# Fitting an antibody to the helices and tail of an AlpA regulator

How can an antibody hold greasy helical side chains, charged groups and a nearly bare stretch of backbone all at once? That was the problem posed by this site on an AlpA family transcriptional regulator from Tamilnaduibacter salinus. All structures and effects on binding here were a prediction model's estimates, presumably sensible but never measured.

The target: MLKETNTSPHDQTETFLRRHEVEKLTGLGRSTIYLWMRQGHFPRPFKIGPRAVAWKRSSIQAWMDQRGGAA

The starting antibody Fv: VH: EVQLVESGGGLVKPGGSLRLSCAASGFTISESATHWVRQAPGKGLEWVSSISASGGNTYYADSVKGRFTISRDNSGNSLFLQMNSLRVEDTAVYYCARLRLRIDSGYTLFAIANWGQGTLVTVSS VL: QSVLTQTPSASGTPGQRVTISCSGSRSNLRFNRMYWFQQFPGAAPQLLIYRGIFRASGVPARFSGSKSDTSASLAISGLRSEDEAHYYCAAHDLLTNKSVFGGGTKVTVL

The two are predicted to dock like this:
Amino acid sequence: MLKETNTSPHDQTETFLRRHEVEKLTGLGRSTIYLWMRQGHFPRPFKIGPRAVAWKRSSIQAWMDQRGGAA
Amino acid sequence: EVQLVESGGGLVKPGGSLRLSCAASGFTISESATHWVRQAPGKGLEWVSSISASGGNTYYADSVKGRFTISRDNSGNSLFLQMNSLRVEDTAVYYCARLRLRIDSGYTLFAIANWGQGTLVTVSS
Amino acid sequence: QSVLTQTPSASGTPGQRVTISCSGSRSNLRFNRMYWFQQFPGAAPQLLIYRGIFRASGVPARFSGSKSDTSASLAISGLRSEDEAHYYCAAHDLLTNKSVFGGGTKVTVL
């Protein structure tokens, strides 16, 4: 989704993370990621194909910023 | 240049109240979690409280829960700690701090950490 | 009232290796993020190690961190007189978002 911004410095390039990248960056295992998603304690991914999902880098960053040093 | 500057410390009697402030410059206070950490004279560090980047979640050490309230003023770029029902064991230098782990474009992490110089709170009769 | 236990002191001569340990009492550190801080007299702490093993920016390579399920260690190789300071481990619990510091270790350079 495109945002309407004129001059915001926060409009840096968004990138997308597959599960293995999220595991590496957060240090969380696969089972923990999915458990915490079900419990509402971790950001949800979006579908990029029939059996494929990805997370926005900005969503993972926001999750870490809410949890004070959590990654 | 990033700075955190604490203020509001002083001498207060047991049972009293005090409000600490932390003015941030060089970064936006709401972009990451921020923290209060204290150190009693001659003793080690003790985590006191944290507030999330959004400001929607607050966390407290058991020793202060129910007596202390962390808060933030985003327009003033400042963090606060309201301290009520103060006890002698709350005597300490109080630091504000941030720690942010940032994901760069190469999918790696780096840490950003900043501490203020501290403000002394003395609780004594 | 720390749940992380550090030995209170350690010492070495210049050039030696000093290792500082930090152990949890009964907690599983799997969901804890471990940090190390250095504090010189009269100064605020500074971050050395995050997530148990990664050096913060500007920290010399002679500082290294390691961790297991129940403990963390900080090693200082090539000890220098400027390394004389207090060192604190800290744990951040990802489940509760609470943090705790160890009691600190005073490192003396002889």

Numbering runs sequentially along each chain. Antibody residues carry VH or VL, and all others belong to the target. Initially, CDR-H3 lay against the helices bearing Leu25 and Met64, while both chains met the tail, Arg67 to Ala71. Each step was compared with the baseline, the best design up to then.

## Step 1: VL R51F and N97Y

Predicted affinity fell sharply. VL Arg51, in CDR-L2, had hydrogen-bonded to the backbone of Leu25 and Ala71, something phenylalanine's side chain cannot do. VL Asn97, in CDR-L3, had rested against Arg67. The variant had no reliable pose, so the lost bonds were only a plausible cause.

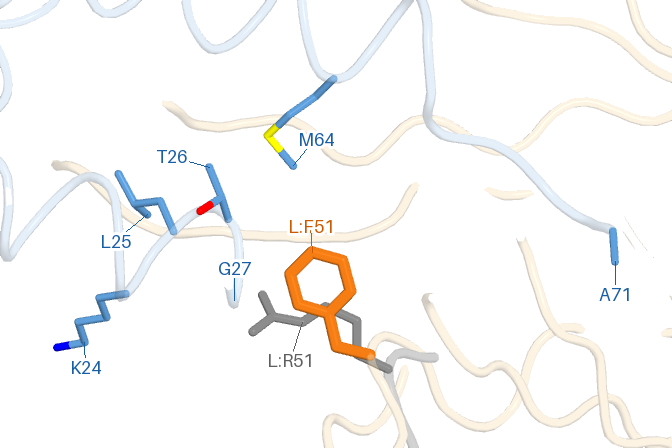
VL R51F near target Leu25 and Ala71, with the old side chain gray, the new one orange and target residues blue. Only one of the repeated predictions is pictured each time, with dashes for its possible hydrogen bonds; only those that persist from model to model count as bonds in the text.

## Step 2: VL Y35F and R51L

This pair was predicted to be very damaging. VL Tyr35, in CDR-L1 against Gly69, lost its hydroxyl, and VL Arg51 again lost its hydrogen-bond donors. No dependable pose emerged, suggesting that the backbone here needed polar partners.

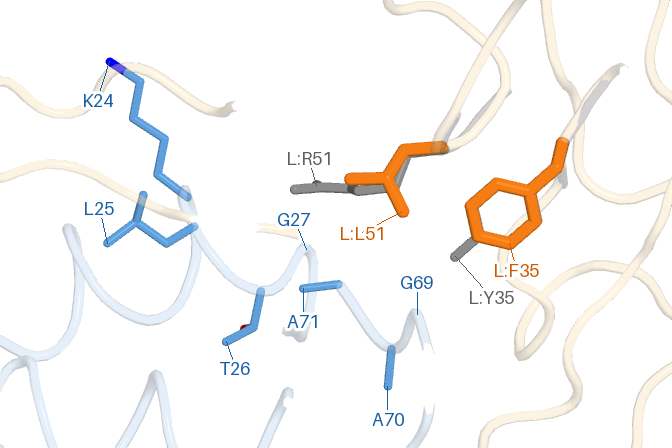
VL R51L and Y35F laid onto the earlier pose, near target Leu25, Gly69 and Ala71.

## Step 3: VH E31Q and VL N97T

Computed binding held level, and the baseline stayed. Glutamine only grazed Asp65, as VH Glu31 in CDR-H1 had done, while VL Thr97 kept the contact with Arg67. A few contacts appeared elsewhere without evident benefit. Both positions apparently accepted modest polar replacements.

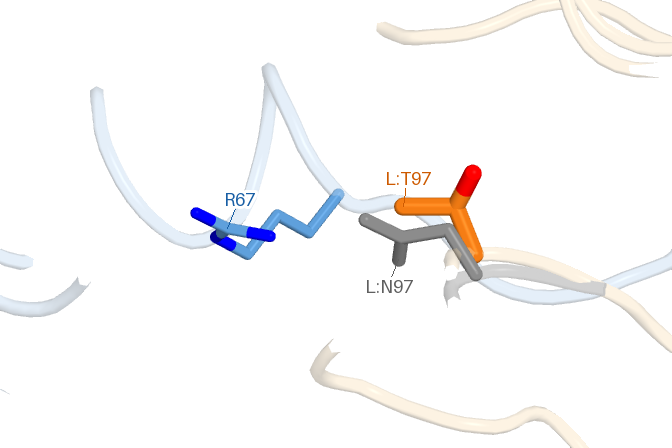
VL N97T beside target Arg67.

## Step 4: VH A33N and VL L95G

These replacements were predicted to destabilize the complex severely, leaving no trustworthy pose. VH Ala33, in CDR-H1, had made a backbone-to-backbone hydrogen bond with Asp65, an approach that a larger side chain might obstruct. Glycine also removed the CDR-L3 leucine that had leaned on Trp36. Either could have mattered.

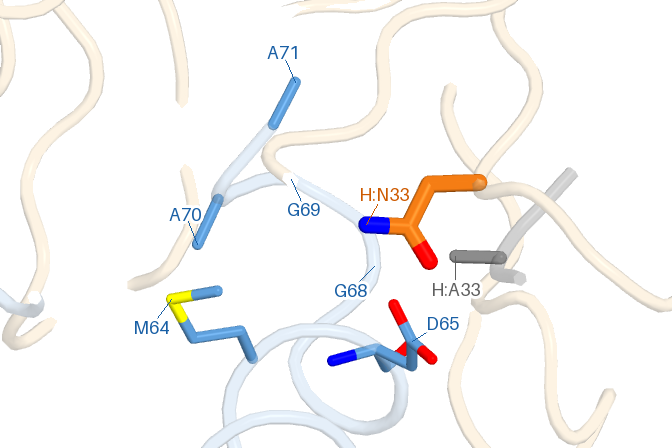
VH A33N near target Asp65 and Gly68.

## Step 5: VH S52E and VL R51F

Computed binding went far down, again without a credible pose. VH Ser52, in CDR-H2, had hydrogen-bonded to Gln66, and glutamate brought extra length and negative charge. Every variant lacking VL Arg51 had now fared badly, although each carried a second replacement.

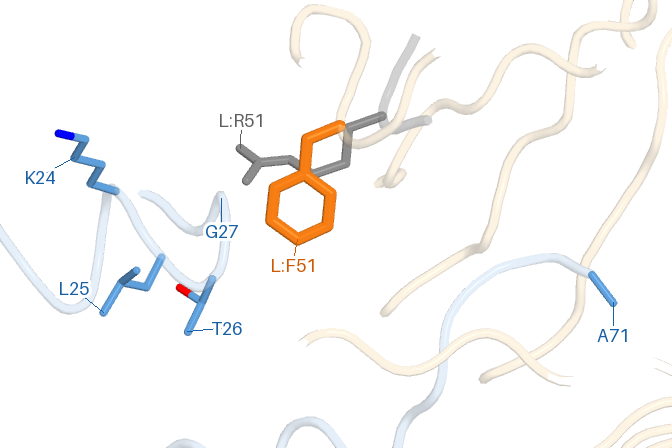
VL R51F near target Leu25, Thr26 and Ala71.

## Step 6: VH I103L and VL R33K

Predicted affinity fell. VH Ile103, in CDR-H3, had nestled among Leu25, Arg57, Ile60 and Met64. Leucine kept the backbone hydrogen bonds to Arg57 and Gln61 but lost Ile60 and Met64, suggesting that shape mattered beyond hydrophobicity. In CDR-L1, lysine also failed to reproduce the bond from VL Arg33 to the Thr26 backbone.

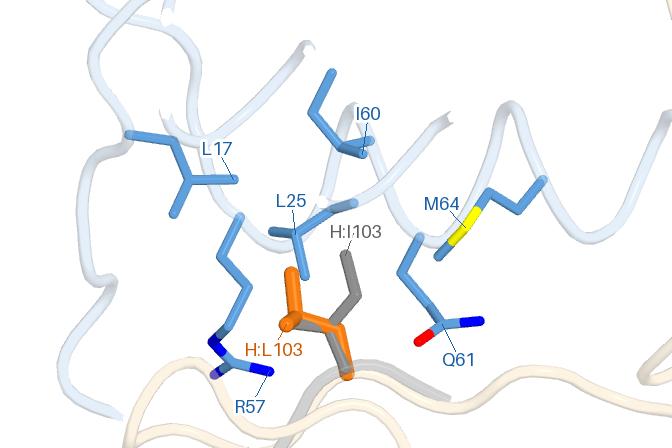
VH I103L among target Leu25, Arg57, Ile60 and Met64.

## Step 7: VH E31D and VL F31G

Both together were predicted to be tolerated, without displacing the baseline. Aspartate still merely skimmed Asp65, and glycine removed a CDR-L1 ring that had only brushed Thr32. VH Ser52 eased away from Gln66 at no apparent cost. The replaced side chains seemed peripheral.

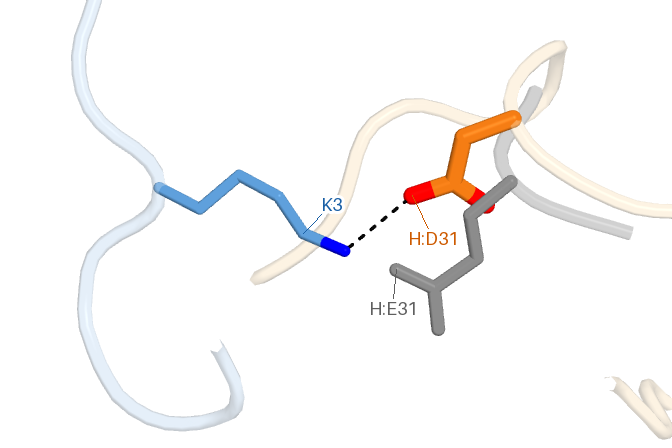
VH E31D with target Lys3.

## Step 8: VH Y107N and VL F31V

Predicted affinity rose, and this design became the baseline. VH Tyr107, in CDR-H3, had lain against Thr15 and Leu17. Asparagine kept Leu17 and hydrogen-bonded to Thr15, so a small amide probably suited this partly polar edge better. VL Val31 made no lasting contact at this stage, but an indirect contribution could not be excluded.

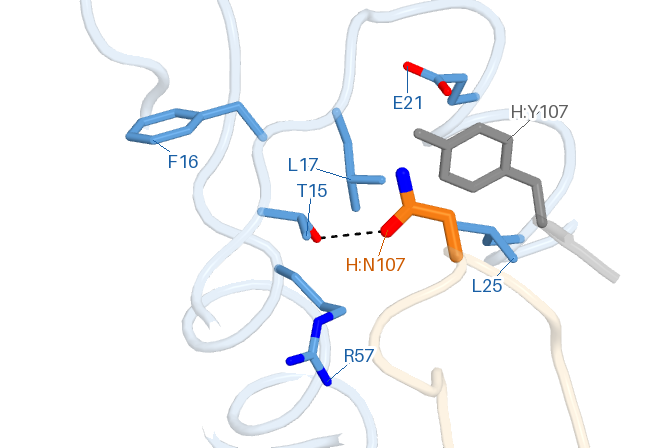
VH Y107N near target Thr15, Leu17 and Glu21.

## Step 9: VH A33Y and L99Q

The combination was computed to be highly unfavorable, with no convincing pose. In the new baseline, VH Ala33 sat against Gly68 and VH Leu99, in CDR-H3, against Ala70. Tyrosine may have crowded the tail, while glutamine offered a polar group to a methyl side chain.

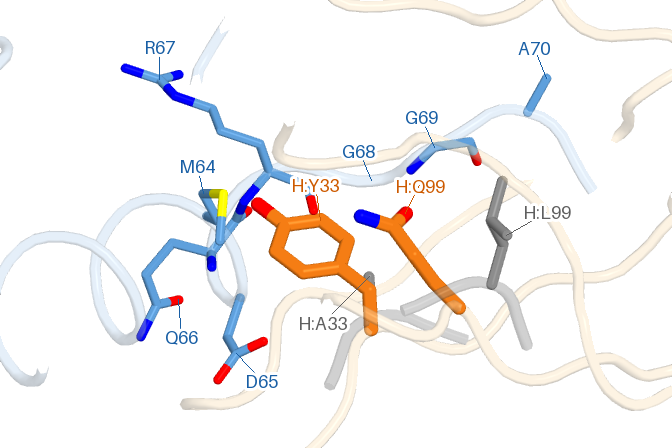
VH A33Y and L99Q laid onto the earlier pose, near target Gly68 and Ala70.

## Step 10: VH R100G and D104Q

Computed binding went down. Glycine abolished the salt bridge from VH Arg100 to Asp65, and glutamine lost the faint touch of VH Asp104 on Arg57. VH Arg102 took over the bridge, but VH Ile103 lost its bond to Arg57, and VH Asn107 traded Thr15 and Leu17 for Glu21 and Leu25. CDR-H3 had apparently shifted into a poorer arrangement.

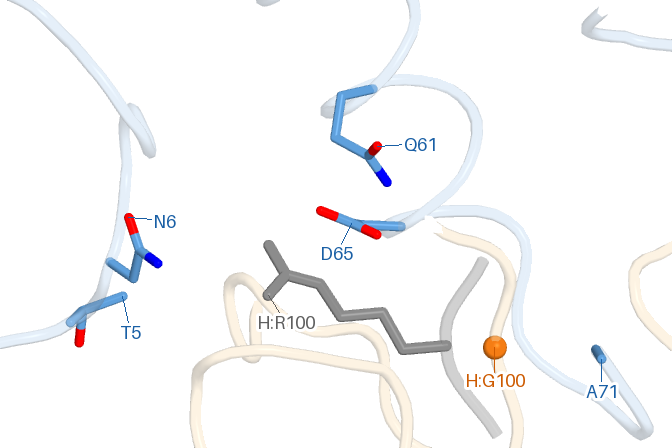
VH R100G near target Asp65 and Ala71.

## Step 11: VH L99R, R102K, S105I and VL A91P

Predicted affinity dropped steeply. Arginine put a charge where VH Leu99 had met Ala70, lysine altered the salt-bridge partner of Asp11, and isoleucine enlarged a serine hovering near His10. Proline might have distorted CDR-L3, although VL Ala91 had no stable target contact. Without a reliable pose, these explanations could not be separated.

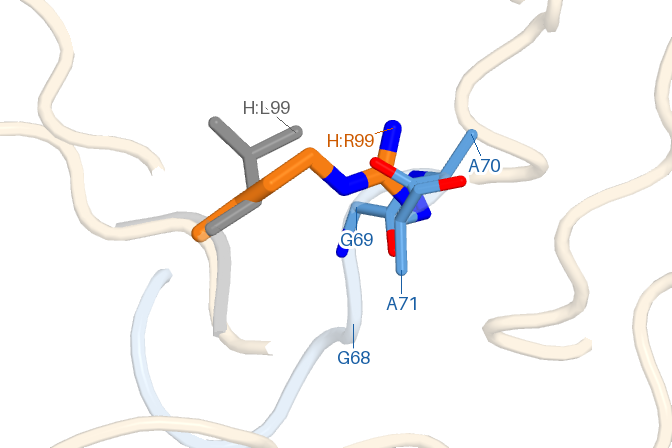
VH L99R laid onto the earlier pose, near target Gly69 and Ala70.

## Step 12: VH S105D and L109R

These CDR-H3 replacements were predicted to destabilize the complex greatly, and no pose was dependable. VH Leu109 had covered Met64, a poor neighbor for arginine's charge. Aspartate in place of the lightly engaged VH Ser105 might also have been repelled by Asp11.

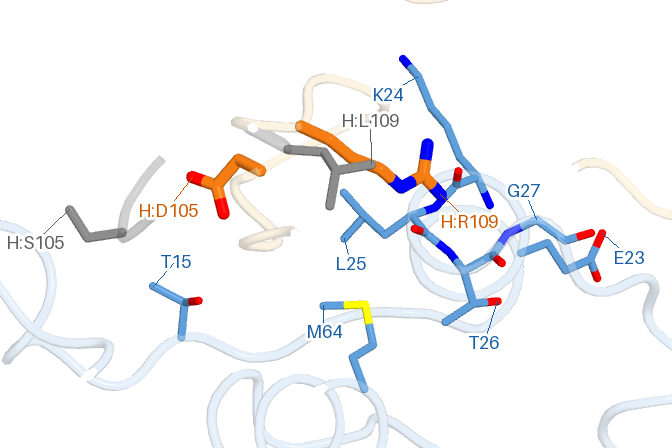
VH S105D and L109R laid onto the earlier pose, near target Thr15, Leu25 and Met64.

## Step 13: VH D104T, S105T and VL L29N, H92L

This set was predicted to be advantageous and became the baseline. VH Thr105 settled against His10 and Thr13, where serine had made only glancing contacts. In CDR-L3, VL Leu92 gave up histidine's hydrogen bond to the Gly68 backbone and lay along Gly69 and Ala70. VH Thr104 still just grazed Arg57, and VL position 29, in CDR-L1, remained out of contact.

Elsewhere, VH Asn107 gained a bond to Glu21 and VH Leu109 reached Leu25, while VL Arg51 and VL Asn97 lost contacts with Lys24 and Arg67, respectively. Closer nonpolar fit plausibly helped, but no replacement could claim the gain alone.

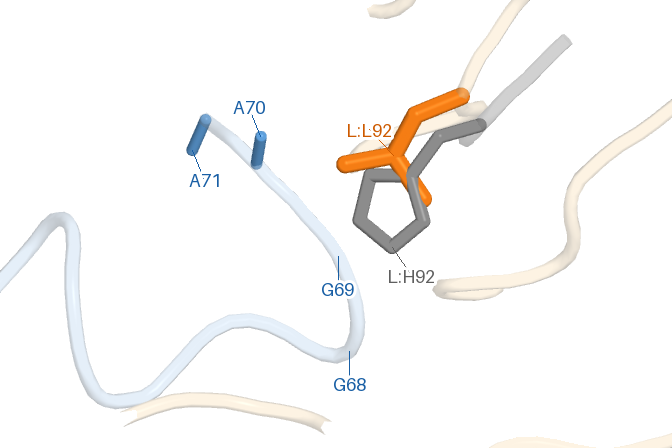
VL H92L beside target Gly68, Gly69 and Ala70.

## Step 14: VH F27L, L99Y, R102W and T105K

Computed binding went down heavily. Tryptophan exchanged the Asp11 salt bridge for contact with Pro9, lysine lost threonine's snug fit against His10 and Thr13, and tyrosine scarcely met Ala70. VH Phe27, in CDR-H1, had only brushed Asn6, so the CDR-H3 losses seemed likelier causes.

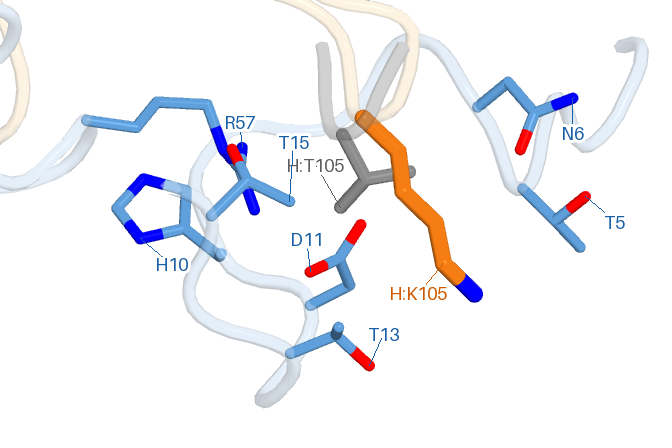
VH T105K near target His10, Asp11 and Thr13.

## Step 15: VH F27S and VL R33I, Y35M, N97K

The result was computed to be unfavorable. In the baseline, VL Arg33, Tyr35 and Asn97 had hydrogen-bonded to the backbone of Thr26, Ala70 and Gly68, respectively. All those bonds vanished, and VL Leu92 left Gly69. This loosening probably mattered more than serine's loss of the slight Asn6 contact.

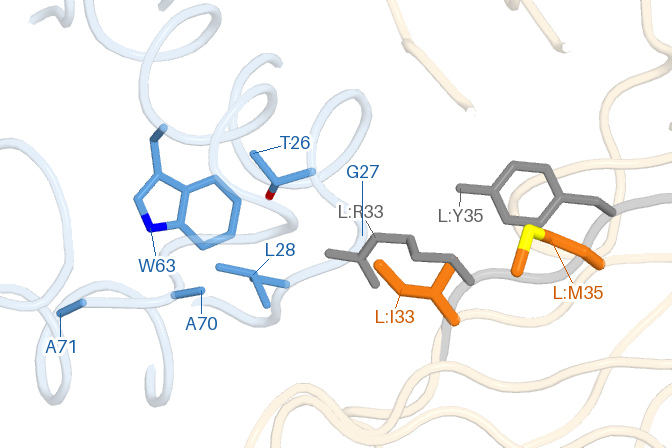
VL R33I and Y35M near target Thr26 and Ala70.

## Step 16: VH E31R, I103F, N107F and VL R30Y

Predicted affinity fell a long way. VH Phe103 kept isoleucine's contacts and added packing against Leu17 and Gln61, but VH Phe107 lost the hydrogen bonds to Thr15 and Glu21. The other replacements altered only marginal contacts, around Asn6 for VH and Gly27 and Thr32 for VL. The lost bonds offered the clearest explanation; extra contact had not guaranteed improvement.

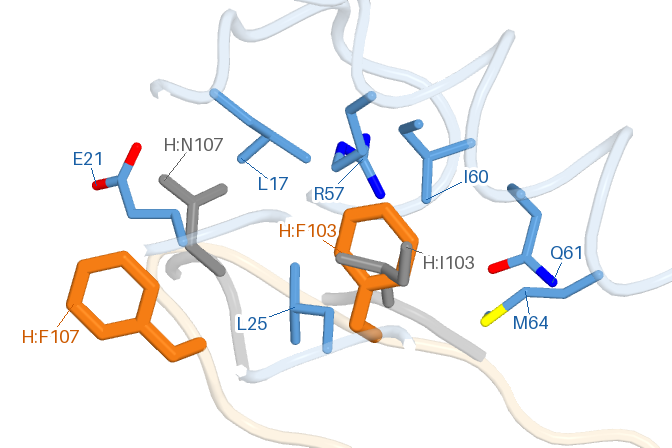
VH I103F and N107F near target Leu17, Glu21 and Met64.

## What this target wanted from a binder

The best design came from step 13, carrying VH D104T, S105T and Y107N with VL L29N, F31V and H92L. Its predicted affinity was far above the start's, and its modelled interface was confident.

The final sequence: VH: EVQLVESGGGLVKPGGSLRLSCAASGFTISESATHWVRQAPGKGLEWVSSISASGGNTYYADSVKGRFTISRDNSGNSLFLQMNSLRVEDTAVYYCARLRLRITTGNTLFAIANWGQGTLVTVSS VL: QSVLTQTPSASGTPGQRVTISCSGSRSNNRVNRMYWFQQFPGAAPQLLIYRGIFRASGVPARFSGSKSDTSASLAISGLRSEDEAHYYCAALDLLTNKSVFGGGTKVTVL

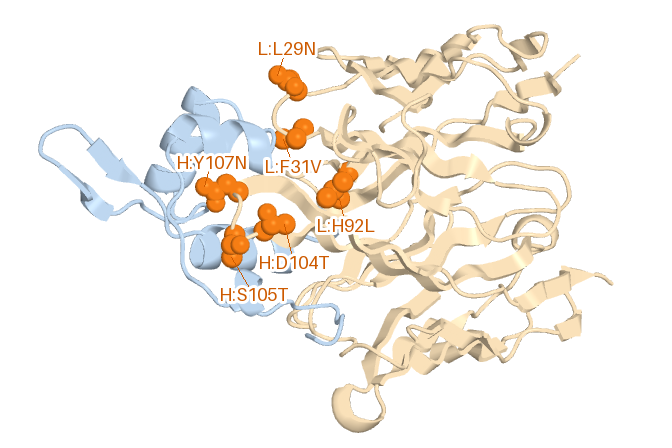
The final complex, with the target pale blue, the antibody pale orange and side chains differing from the start as orange spheres.

The predictions, all from grouped replacements, favored a hydrophobic center: VH Ile103 among Leu25, Ile60 and Met64, supported by VH Leu101 and Leu109. Around it they favored VH Arg100 and Arg102 opposite Asp65 and Asp11, with compact polar VH Thr105 and Asn107 along the edge from His10 to Glu21.

For exposed backbone, they favored hydrogen-bond donors: VL Arg33, Tyr35, Arg51 and Asn97. Beside the tail they favored small VH Ala33 and aliphatic VH Leu99 and VL Leu92, with VL Leu94 and Val31 against Trp36. Position 31 tolerated some variation in both chains. The predictions argued against removing those donors or salt bridges, enlarging VH Ala33, and placing charge on the nonpolar contacts.